# Nanobody variants against a Tenacibaculum acyl-CoA thioester hydrolase

The starting design was a 120-residue nanobody that could not be placed reliably on its target, an acyl-CoA thioester hydrolase from Tenacibaculum. All structures and binding outcomes here are predictions, with no experimental measurements behind them.

Target sequence: MNVYEKTHLVQKSEIDEYNHVNNVVYVQWINDIANEHWKELIKGIKSIDYAWFVVRHEIDYKAQALLNDTVLIKTWVGKTEGVKSVRHVEISRDSQVLVKALTTFCLVDSKTGRPKRITEDVTNLLISKK

Starting nanobody: QVQLVESGGALVQPGGSLRLSCAASGFTYPDPYASWYRQAPGKEREWVAAINTVIGKISYEDSVKGRFTISRDDARNTVYLQMNSLKPEDTAVYYCARAVIDDVDLSTYWGQGTQVTVSS

Co-folded model of the target and the binder:
Amino acid sequence: MNVYEKTHLVQKSEIDEYNHVNNVVYVQWINDIANEHWKELIKGIKSIDYAWFVVRHEIDYKAQALLNDTVLIKTWVGKTEGVKSVRHVEISRDSQVLVKALTTFCLVDSKTGRPKRITEDVTNLLISKK
Amino acid sequence: QVQLVESGGALVQPGGSLRLSCAASGFTYPDPYASWYRQAPGKEREWVAAINTVIGKISYEDSVKGRFTISRDDARNTVYLQMNSLKPEDTAVYYCARAVIDDVDLSTYWGQGTQVTVSS
């Protein structure tokens, strides 16, 4: 399993009027780490004629992130079949899980936008160790 | 119960214009991808144009680029193909296709086709 992770210092601009991270900000972090992980996985590949688009987010808010927290954001790819791949994201502070999320991506042809079936080489790219 | 109904096909002179419509019914959730294909007599069905509203992508086959415009009206659940500067080689049955993403796979639905004939 290929786990990608980063730390993030919670900024004032990410805090709502209740002094917690705005729920929409978590979606931004989820999208950001998915893009970062994908860029890492395709590093060294000269040309990609496909892309991913989000079909669904499922987010469990278990506890709040606060201003100046350093959160650990972890992501890995799970169930991948047909045209869909499910990405996991887990956000924590000092080993306390704050958010768990599942993002379902659909593979598309980058020229036409037509959904396409995920091939074995794409599956191997998603789950291969780097 | 998903149905796609194309209309607007006609006989036109070269240089003319037509607007094709594809009305959809029986869909219960969004279909981000819609496309037009065409099939000339004795030839394989070929892709003409596509629109994917989720990623904001509109694309055309090279021979129709600049002459054809795909669009959609989600309120009417209808996809259009505006065809300008029509040529005899555009003569074909035109098919609408919609892609629906379900739990694990892609389902593609086709209309019955509408005949476009470009002839002097």
């Amino acid at each position: 399993m290929n786990v990608y992770e980063k730390t993030h210092l919670v900024q004032k601009s990410e805090i709502d009027e209740y002094n917690h991270v705005n729920n929409v900000v978590y979606v931004q972090w989820i999208n950001d780490i998915a893009n970062e992980h994908w860029k890492e996985l395709i590093k060294g590949i000269k040309s990609i004629d496909y892309a991913w688009f989000v079909v669904r987010h499922e987010i469990d808010y278990k506890a709040q992130a606060l201003l100046n927290d350093t959160v650990l954001i972890k992501t890995w790819v799970g169930k991948t079949e047909g045209v869909k791949s499910v990405r996991h994201v887990e956000i924590s502070r000092d080993s306390q899980v704050l958010v768990k999320a599942l993002t379902t991506f659909c593979l598309v042809d980058s020229k036409t936008g037509r959904p396409k079936r995920i091939t074995e080489d794409v599956t191997n790219l998603l789950i291969s160790k780097k | 119960q998903v149905q796609l109904v194309e209309s607007g096909g006609a006989l036109v002179q070269p240089g003319g214009s037509l607007r094709l419509s594809c009305a959809a019914s029986g869909f219960t959730y969004p279909d981000p991808y819609a496309s037009w294909y065409r099939q000339a007599p004795g030839k394989e069905r070929e892709w003409v144009a596509a629109i994917n509203t989720v990623i904001g992508k509109i694309s055309y086959e090279d021979s129709v680029k600049g002459r054809f415009t795909i669009s959609r009206d989600d309120a009417r659940n209808t996809v259009y193909l505006q065809m300008n500067s029509l040529k005899p080689e555009d003569t074909a049955v035109y098919y609408c296709a919609r892609a629906v993403i379900d739990d694990v796979d892609l389902s593609t639905y086709w209309g019955q086709g509408t005949q476009v004939t470009v002839s002097s």

Numbering runs sequentially along each chain, not by an antibody scheme. Each mutant was made from the current lead, the best nanobody up to that point, and its changes were kept only if it took the lead.

## S59Q and I101T

The first mutant combined S59Q in CDR2 with I101T in CDR3, where the original contacts were unknown. Modelled with the target, it seemed a weaker binder than the start. It also lacked a dependable pose, so contacts could not explain the decline.

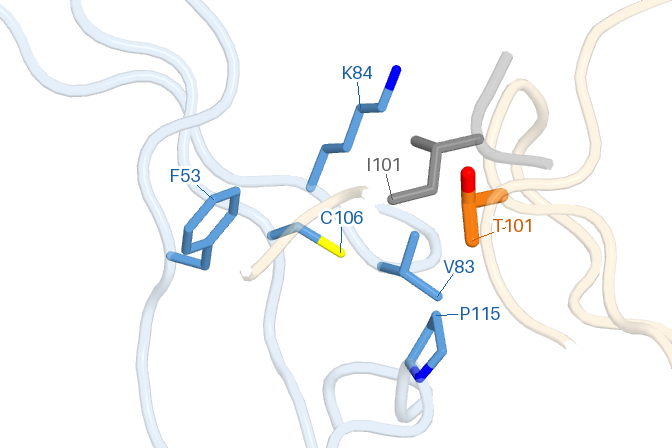
I101T near target F53, V83 and P115, with the old side chain gray, the new one orange and target residues blue. Each close-up shows one of several predicted models, with close polar atoms joined by dashes; the description keeps to bonds found in a majority of the models.

## Y33Q and K57M

Y33Q in CDR1 and K57M in CDR2 also replaced residues with no assignable contacts. Compared with the start, the mutant showed a gain in predicted affinity and became the current lead. It adopted a defined pose: Q33 hydrogen-bonded to the target's T112 backbone and touched G113, R114 and P115, while M57 lay along target K111, T112 and G113. Removing a positive charge beside K111 may have helped, although neither change was tested alone.

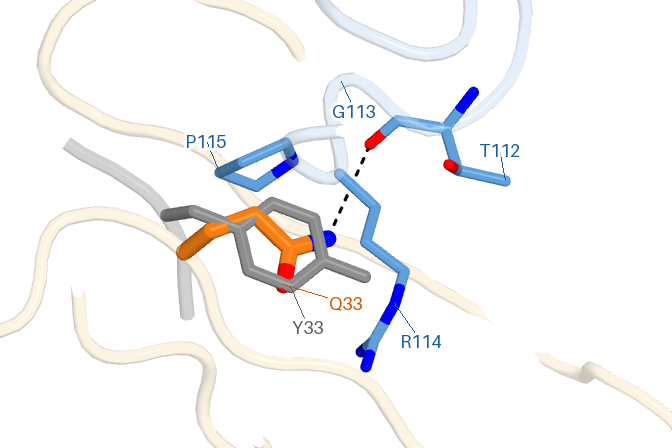
Y33Q beside target T112, G113, R114 and P115.

## V104G

V104G removed a CDR3 side chain that touched target E81, G82 and K84, at a position sharing a backbone hydrogen bond with target V83. The computed association was far weaker than in the current lead, and the pose became uncertain. Glycine probably sacrificed packing and loosened the backbone pairing.

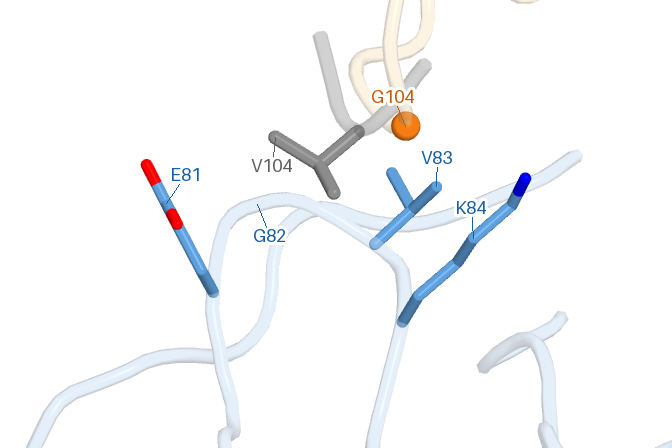
V104G overlaid on the earlier pose, near target E81, G82, V83 and K84.

## I101F and V104L

I101F enlarged a residue resting on target V83 and P115, while V104L lengthened the one beside target E81, G82 and K84. With both changes, predicted binding weakened sharply. No reliable placement remained; crowding was plausible but could not be traced to either change.

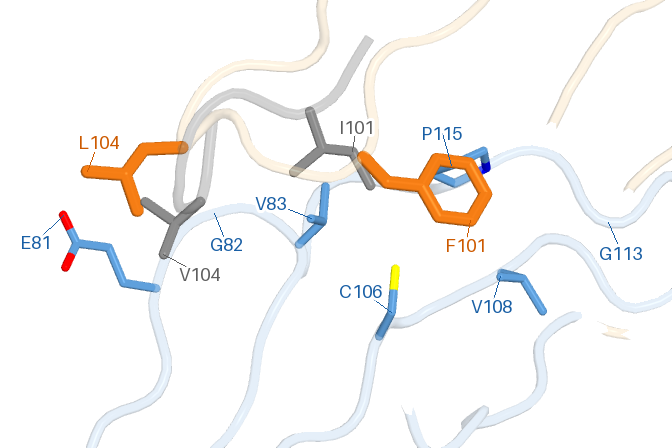
I101F and V104L superimposed on the earlier pose, near target E81, V83 and P115.

## N52R and A99S

N52R replaced a CDR2 residue hydrogen-bonded to the target's G113 backbone, and A99S altered a CDR3 residue that grazed target R114 and P115. The modelled mutant appeared to be a much weaker binder and had no settled pose. Arginine may have been too long and too positive for this basic loop, though the serine could have contributed.

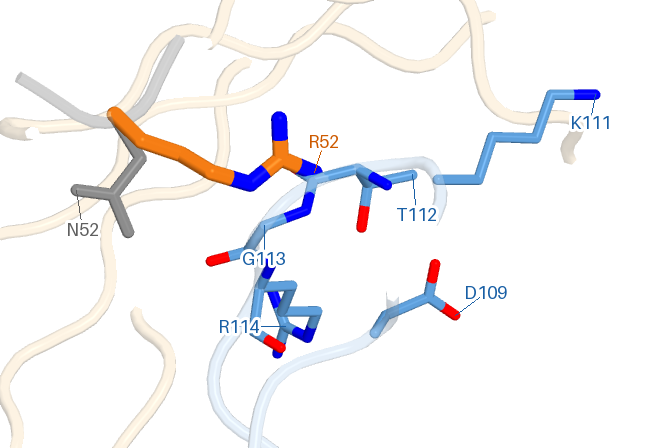
N52R laid onto the earlier pose, near target K111, G113 and R114.

## M57F and L106E

M57F changed the residue lying along target K111 to G113, and L106E changed a CDR3 contact with target V83 and P115. Relative to the current lead, the mutant showed a large loss of predicted affinity. Its position was unresolved. A carboxylate against nonpolar side chains was a likely cost, but its effect was not separated from that of M57F.

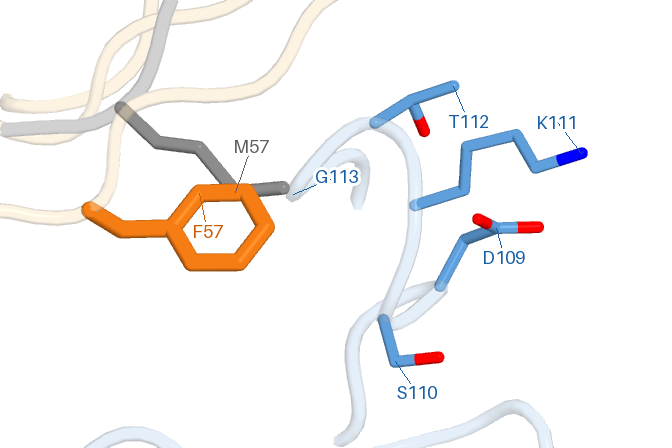
M57F beside target K111, T112 and G113.

## V104I and T108L

V104I added bulk beside target E81, G82 and K84, while T108L replaced a CDR3 threonine hydrogen-bonded to target R114. The modelled interaction was much weaker than in the current lead, with no trustworthy pose. Either the lost hydroxyl or an awkward isoleucine fit could have been responsible.

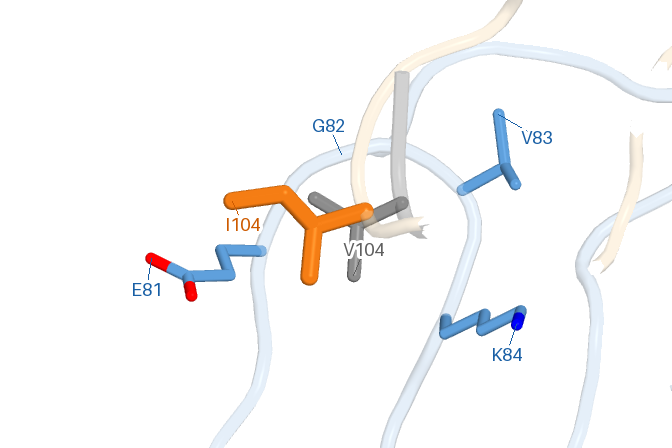
V104I beside target E81, G82, V83 and K84.

## N52Y

N52Y put a ring in place of the asparagine bonded to the target's G113 backbone. With this single change, computed binding fell steeply, and the nanobody could no longer be placed. Close approach to that backbone probably required a compact polar side chain.

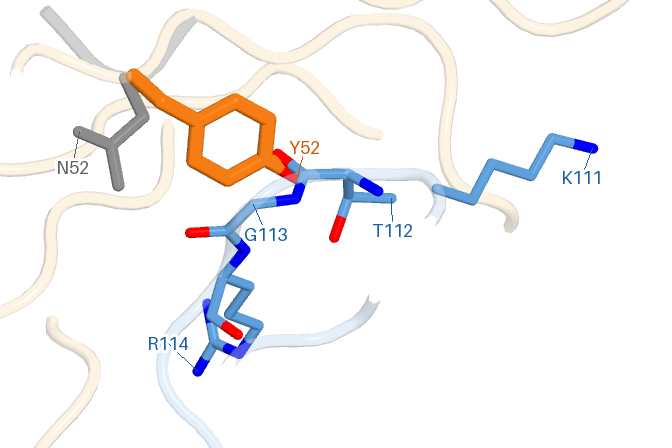
N52Y overlaid on the earlier pose, near target T112, G113 and R114.

## I101Y

I101Y replaced the isoleucine touching target V83 and P115. In the modelled complex, the mutant seemed a weaker binder. Its contacts were uncertain, but this nonpolar patch may have suited an aliphatic side chain better than a larger, polar-tipped ring.

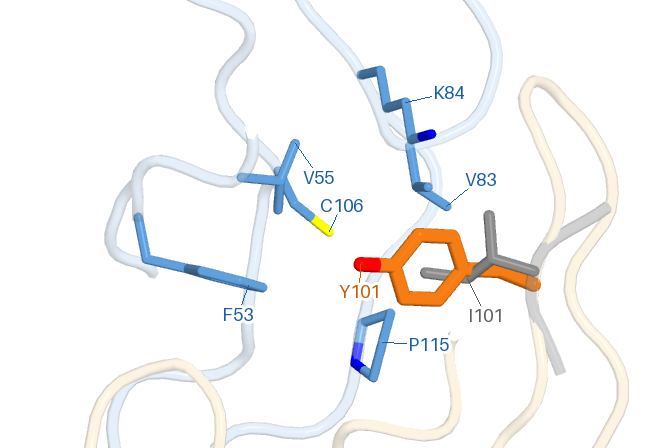
I101Y near target F53, V83, C106 and P115.

## V104Y

V104Y introduced a ring where valine had met target E81, G82 and K84. The mutant gained predicted affinity over the current lead and replaced it. Y104 kept the backbone hydrogen bond with target V83 and contacted K79, E81 and K84. The flat ring probably covered the hydrocarbon stems of these charged residues better than a smaller side chain could.

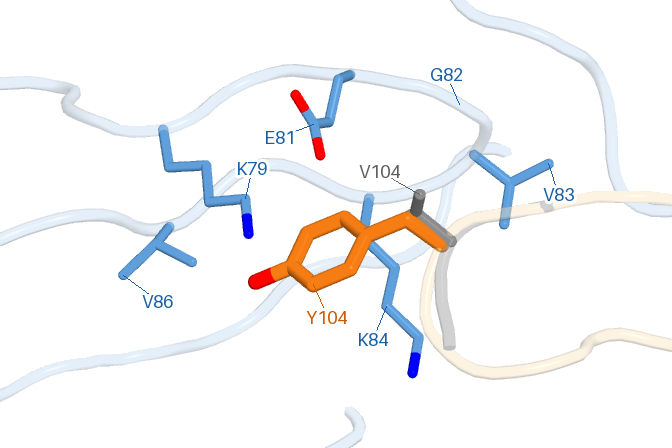
V104Y among target K79, E81, K84 and V86.

## M57Y and S59W

M57Y replaced the methionine along target K111 to G113, and S59W replaced a serine hydrogen-bonded to the K111 backbone. The predicted association was far weaker than in the current lead, and no clear pose emerged. The rings may have crowded the target loop, although their separate effects were unknown.

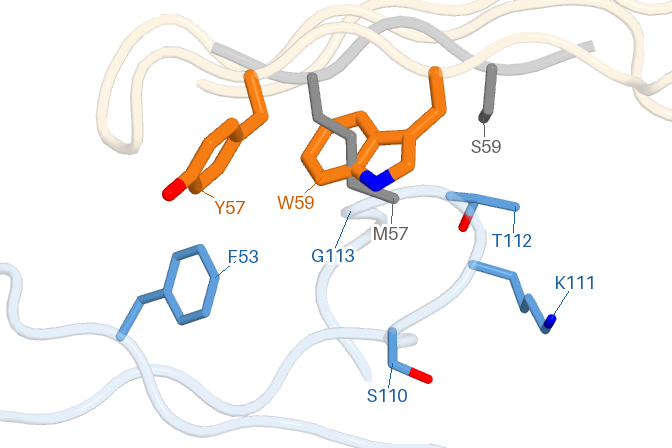
M57Y and S59W near target K111, T112 and G113.

## A99D

A99D placed an acid where alanine had touched target P115. With this change, predicted binding improved, and the mutant became the current lead. D99 retained that contact and formed a salt bridge with target R114. The charge pairing apparently outweighed losses elsewhere, including the hydrogen bond from binder Q33 to target T112.

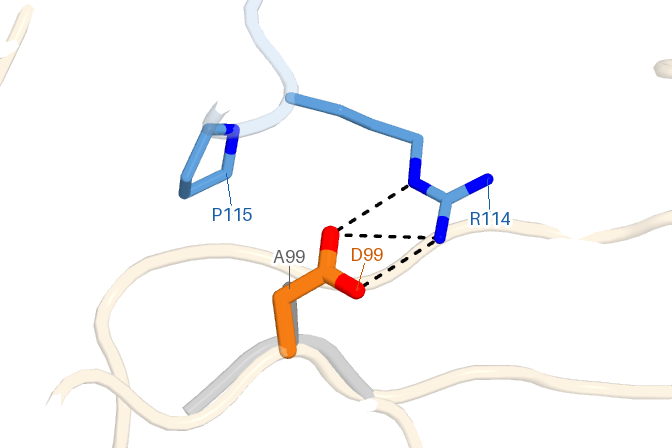
A99D beside target R114 and P115.

## Q33Y

Q33Y restored the starting tyrosine where glutamine by then touched only target P115. The modelled mutant appeared to be a stronger binder and took the lead. Y33 reached target F53 as well as P115, and binder V54 also met F53, suggesting better nonpolar packing. This hinted that K57M had driven the earlier paired gain, although the surrounding sequence had since changed.

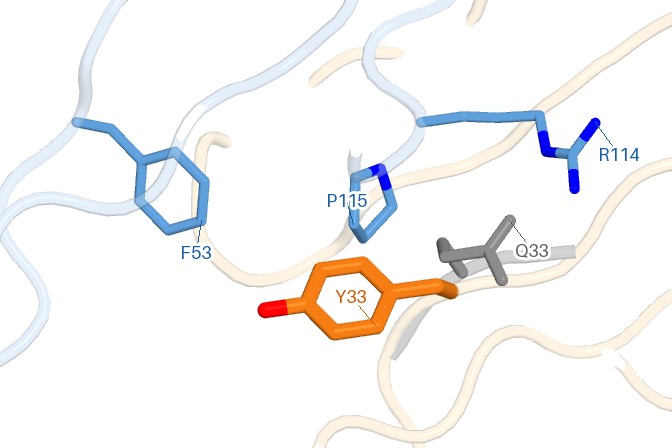
Q33Y near target F53, R114 and P115.

## L106T

L106T shortened a residue that contacted target V83, P115 and R117 and made a backbone hydrogen bond to R117. Against the current lead, the mutant showed a loss of computed affinity. T106 kept all of these interactions except the one with P115, so leucine's longer nonpolar reach probably mattered.

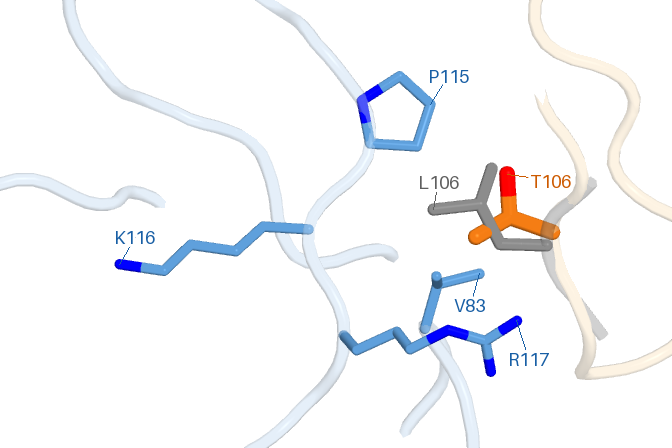
L106T beside target V83, P115 and R117.

## V54N and I101Q

V54N and I101Q put amides at two nonpolar contacts, the first with target F53 and the second with target V83 and P115. The computed interaction was much weaker than in the current lead. N54 only brushed F53, whereas Q101 still reached both partners. Polar groups probably suited these surfaces poorly, but the cost could not be apportioned.

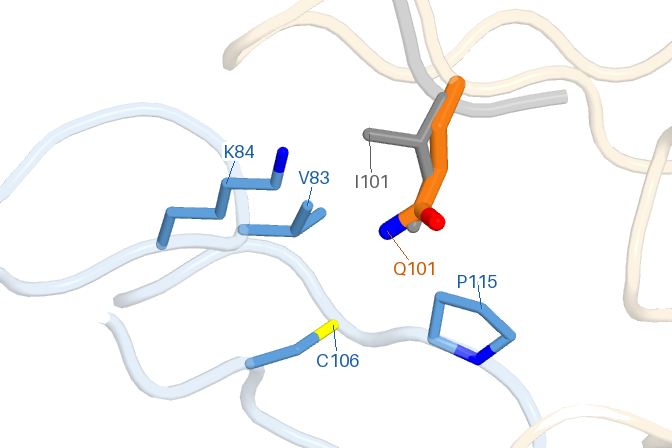
I101Q near target V83, K84, C106 and P115.

## S59T and D99V

S59T altered a serine that now touched target T112 and bonded to its backbone, while D99V removed the acid paired with target R114. With these changes, predicted binding dropped sharply. T59 bonded to the target's K111 backbone instead, and V99 touched R114 and P115. The salt bridge and a hydrogen bond from binder Y37 to R114 both disappeared, which likely contributed.

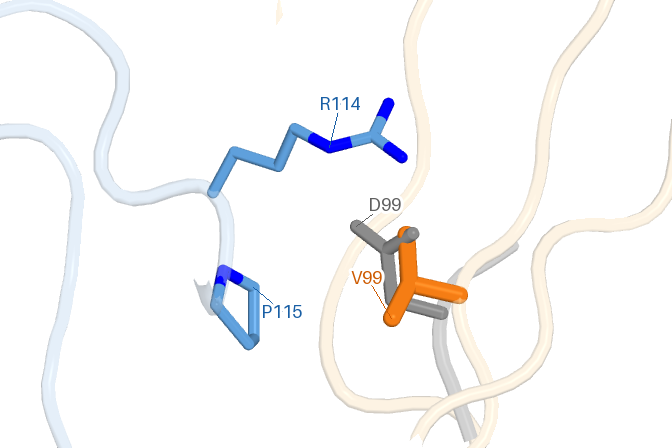
D99V beside target R114 and P115.

## D99A

D99A removed the carboxylate facing target R114 with no accompanying change. As modelled, the mutant seemed a far weaker binder. A99 still touched target P115, but the salt bridge was gone, as were binder Y37's contacts with R114. A new hydrogen bond from binder T108 to R114 apparently could not substitute for the charge pair.

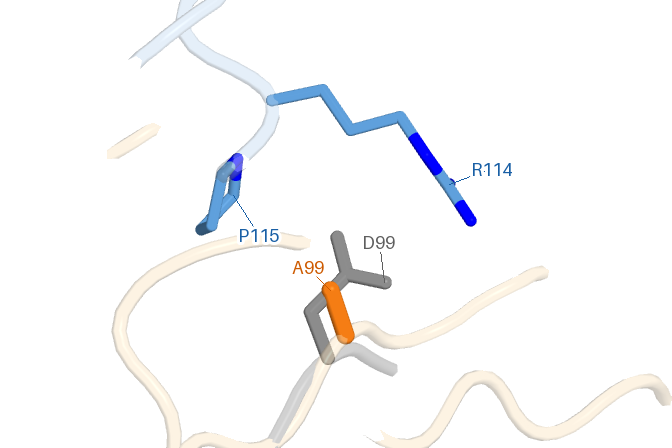
D99A beside target R114 and P115.

## D99V and Y104V

D99V replaced the partner of target R114, and Y104V replaced the ring spanning target K79, E81, K84 and V86. Compared with the current lead, the mutant showed a large loss of predicted affinity. V99 touched R114 and P115 without a salt bridge, while V104 kept only the E81 contact and the backbone bond to target V83. Both losses agreed with the single changes at these positions.

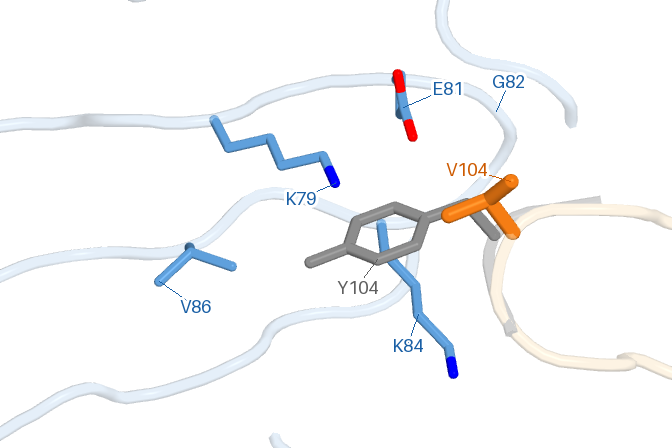
Y104V among target K79, E81, K84 and V86.

## The final design and the target's preferences

The best design was the lead established by Q33Y. It differed from the start by K57M, A99D and V104Y, had a confidently modelled interface and was predicted to bind far better.

Final nanobody: QVQLVESGGALVQPGGSLRLSCAASGFTYPDPYASWYRQAPGKEREWVAAINTVIGMISYEDSVKGRFTISRDDARNTVYLQMNSLKPEDTAVYYCARDVIDDYDLSTYWGQGTQVTVSS

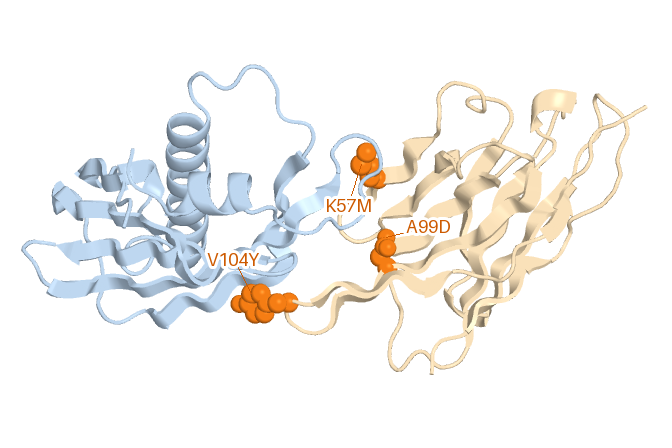
The final complex, with the target pale blue, the binder pale orange and side chains that differ from the start as orange spheres.

The predictions favored a binder that gripped the target's K111 to R117 loop and the segment around V83. Single changes supported an acid at binder position 99 facing target R114, tyrosine at 104 across target K79, E81 and K84, and tyrosine at 33 against target F53 and P115. They also favored aliphatic I101 and L106 over target V83 and P115, and compact, polar N52 at the target's G113 backbone.

Paired changes gave less certain support for flexible, uncharged M57, small S59 and nonpolar V54 on the binder, whose framework residues Y37 and W47 also contacted the target loop. The predictions argued against losing the charge at 99, stripping the side chain from 104, adding bulk at 52 or 101, and placing polar groups on the patch formed by target F53, V83 and P115.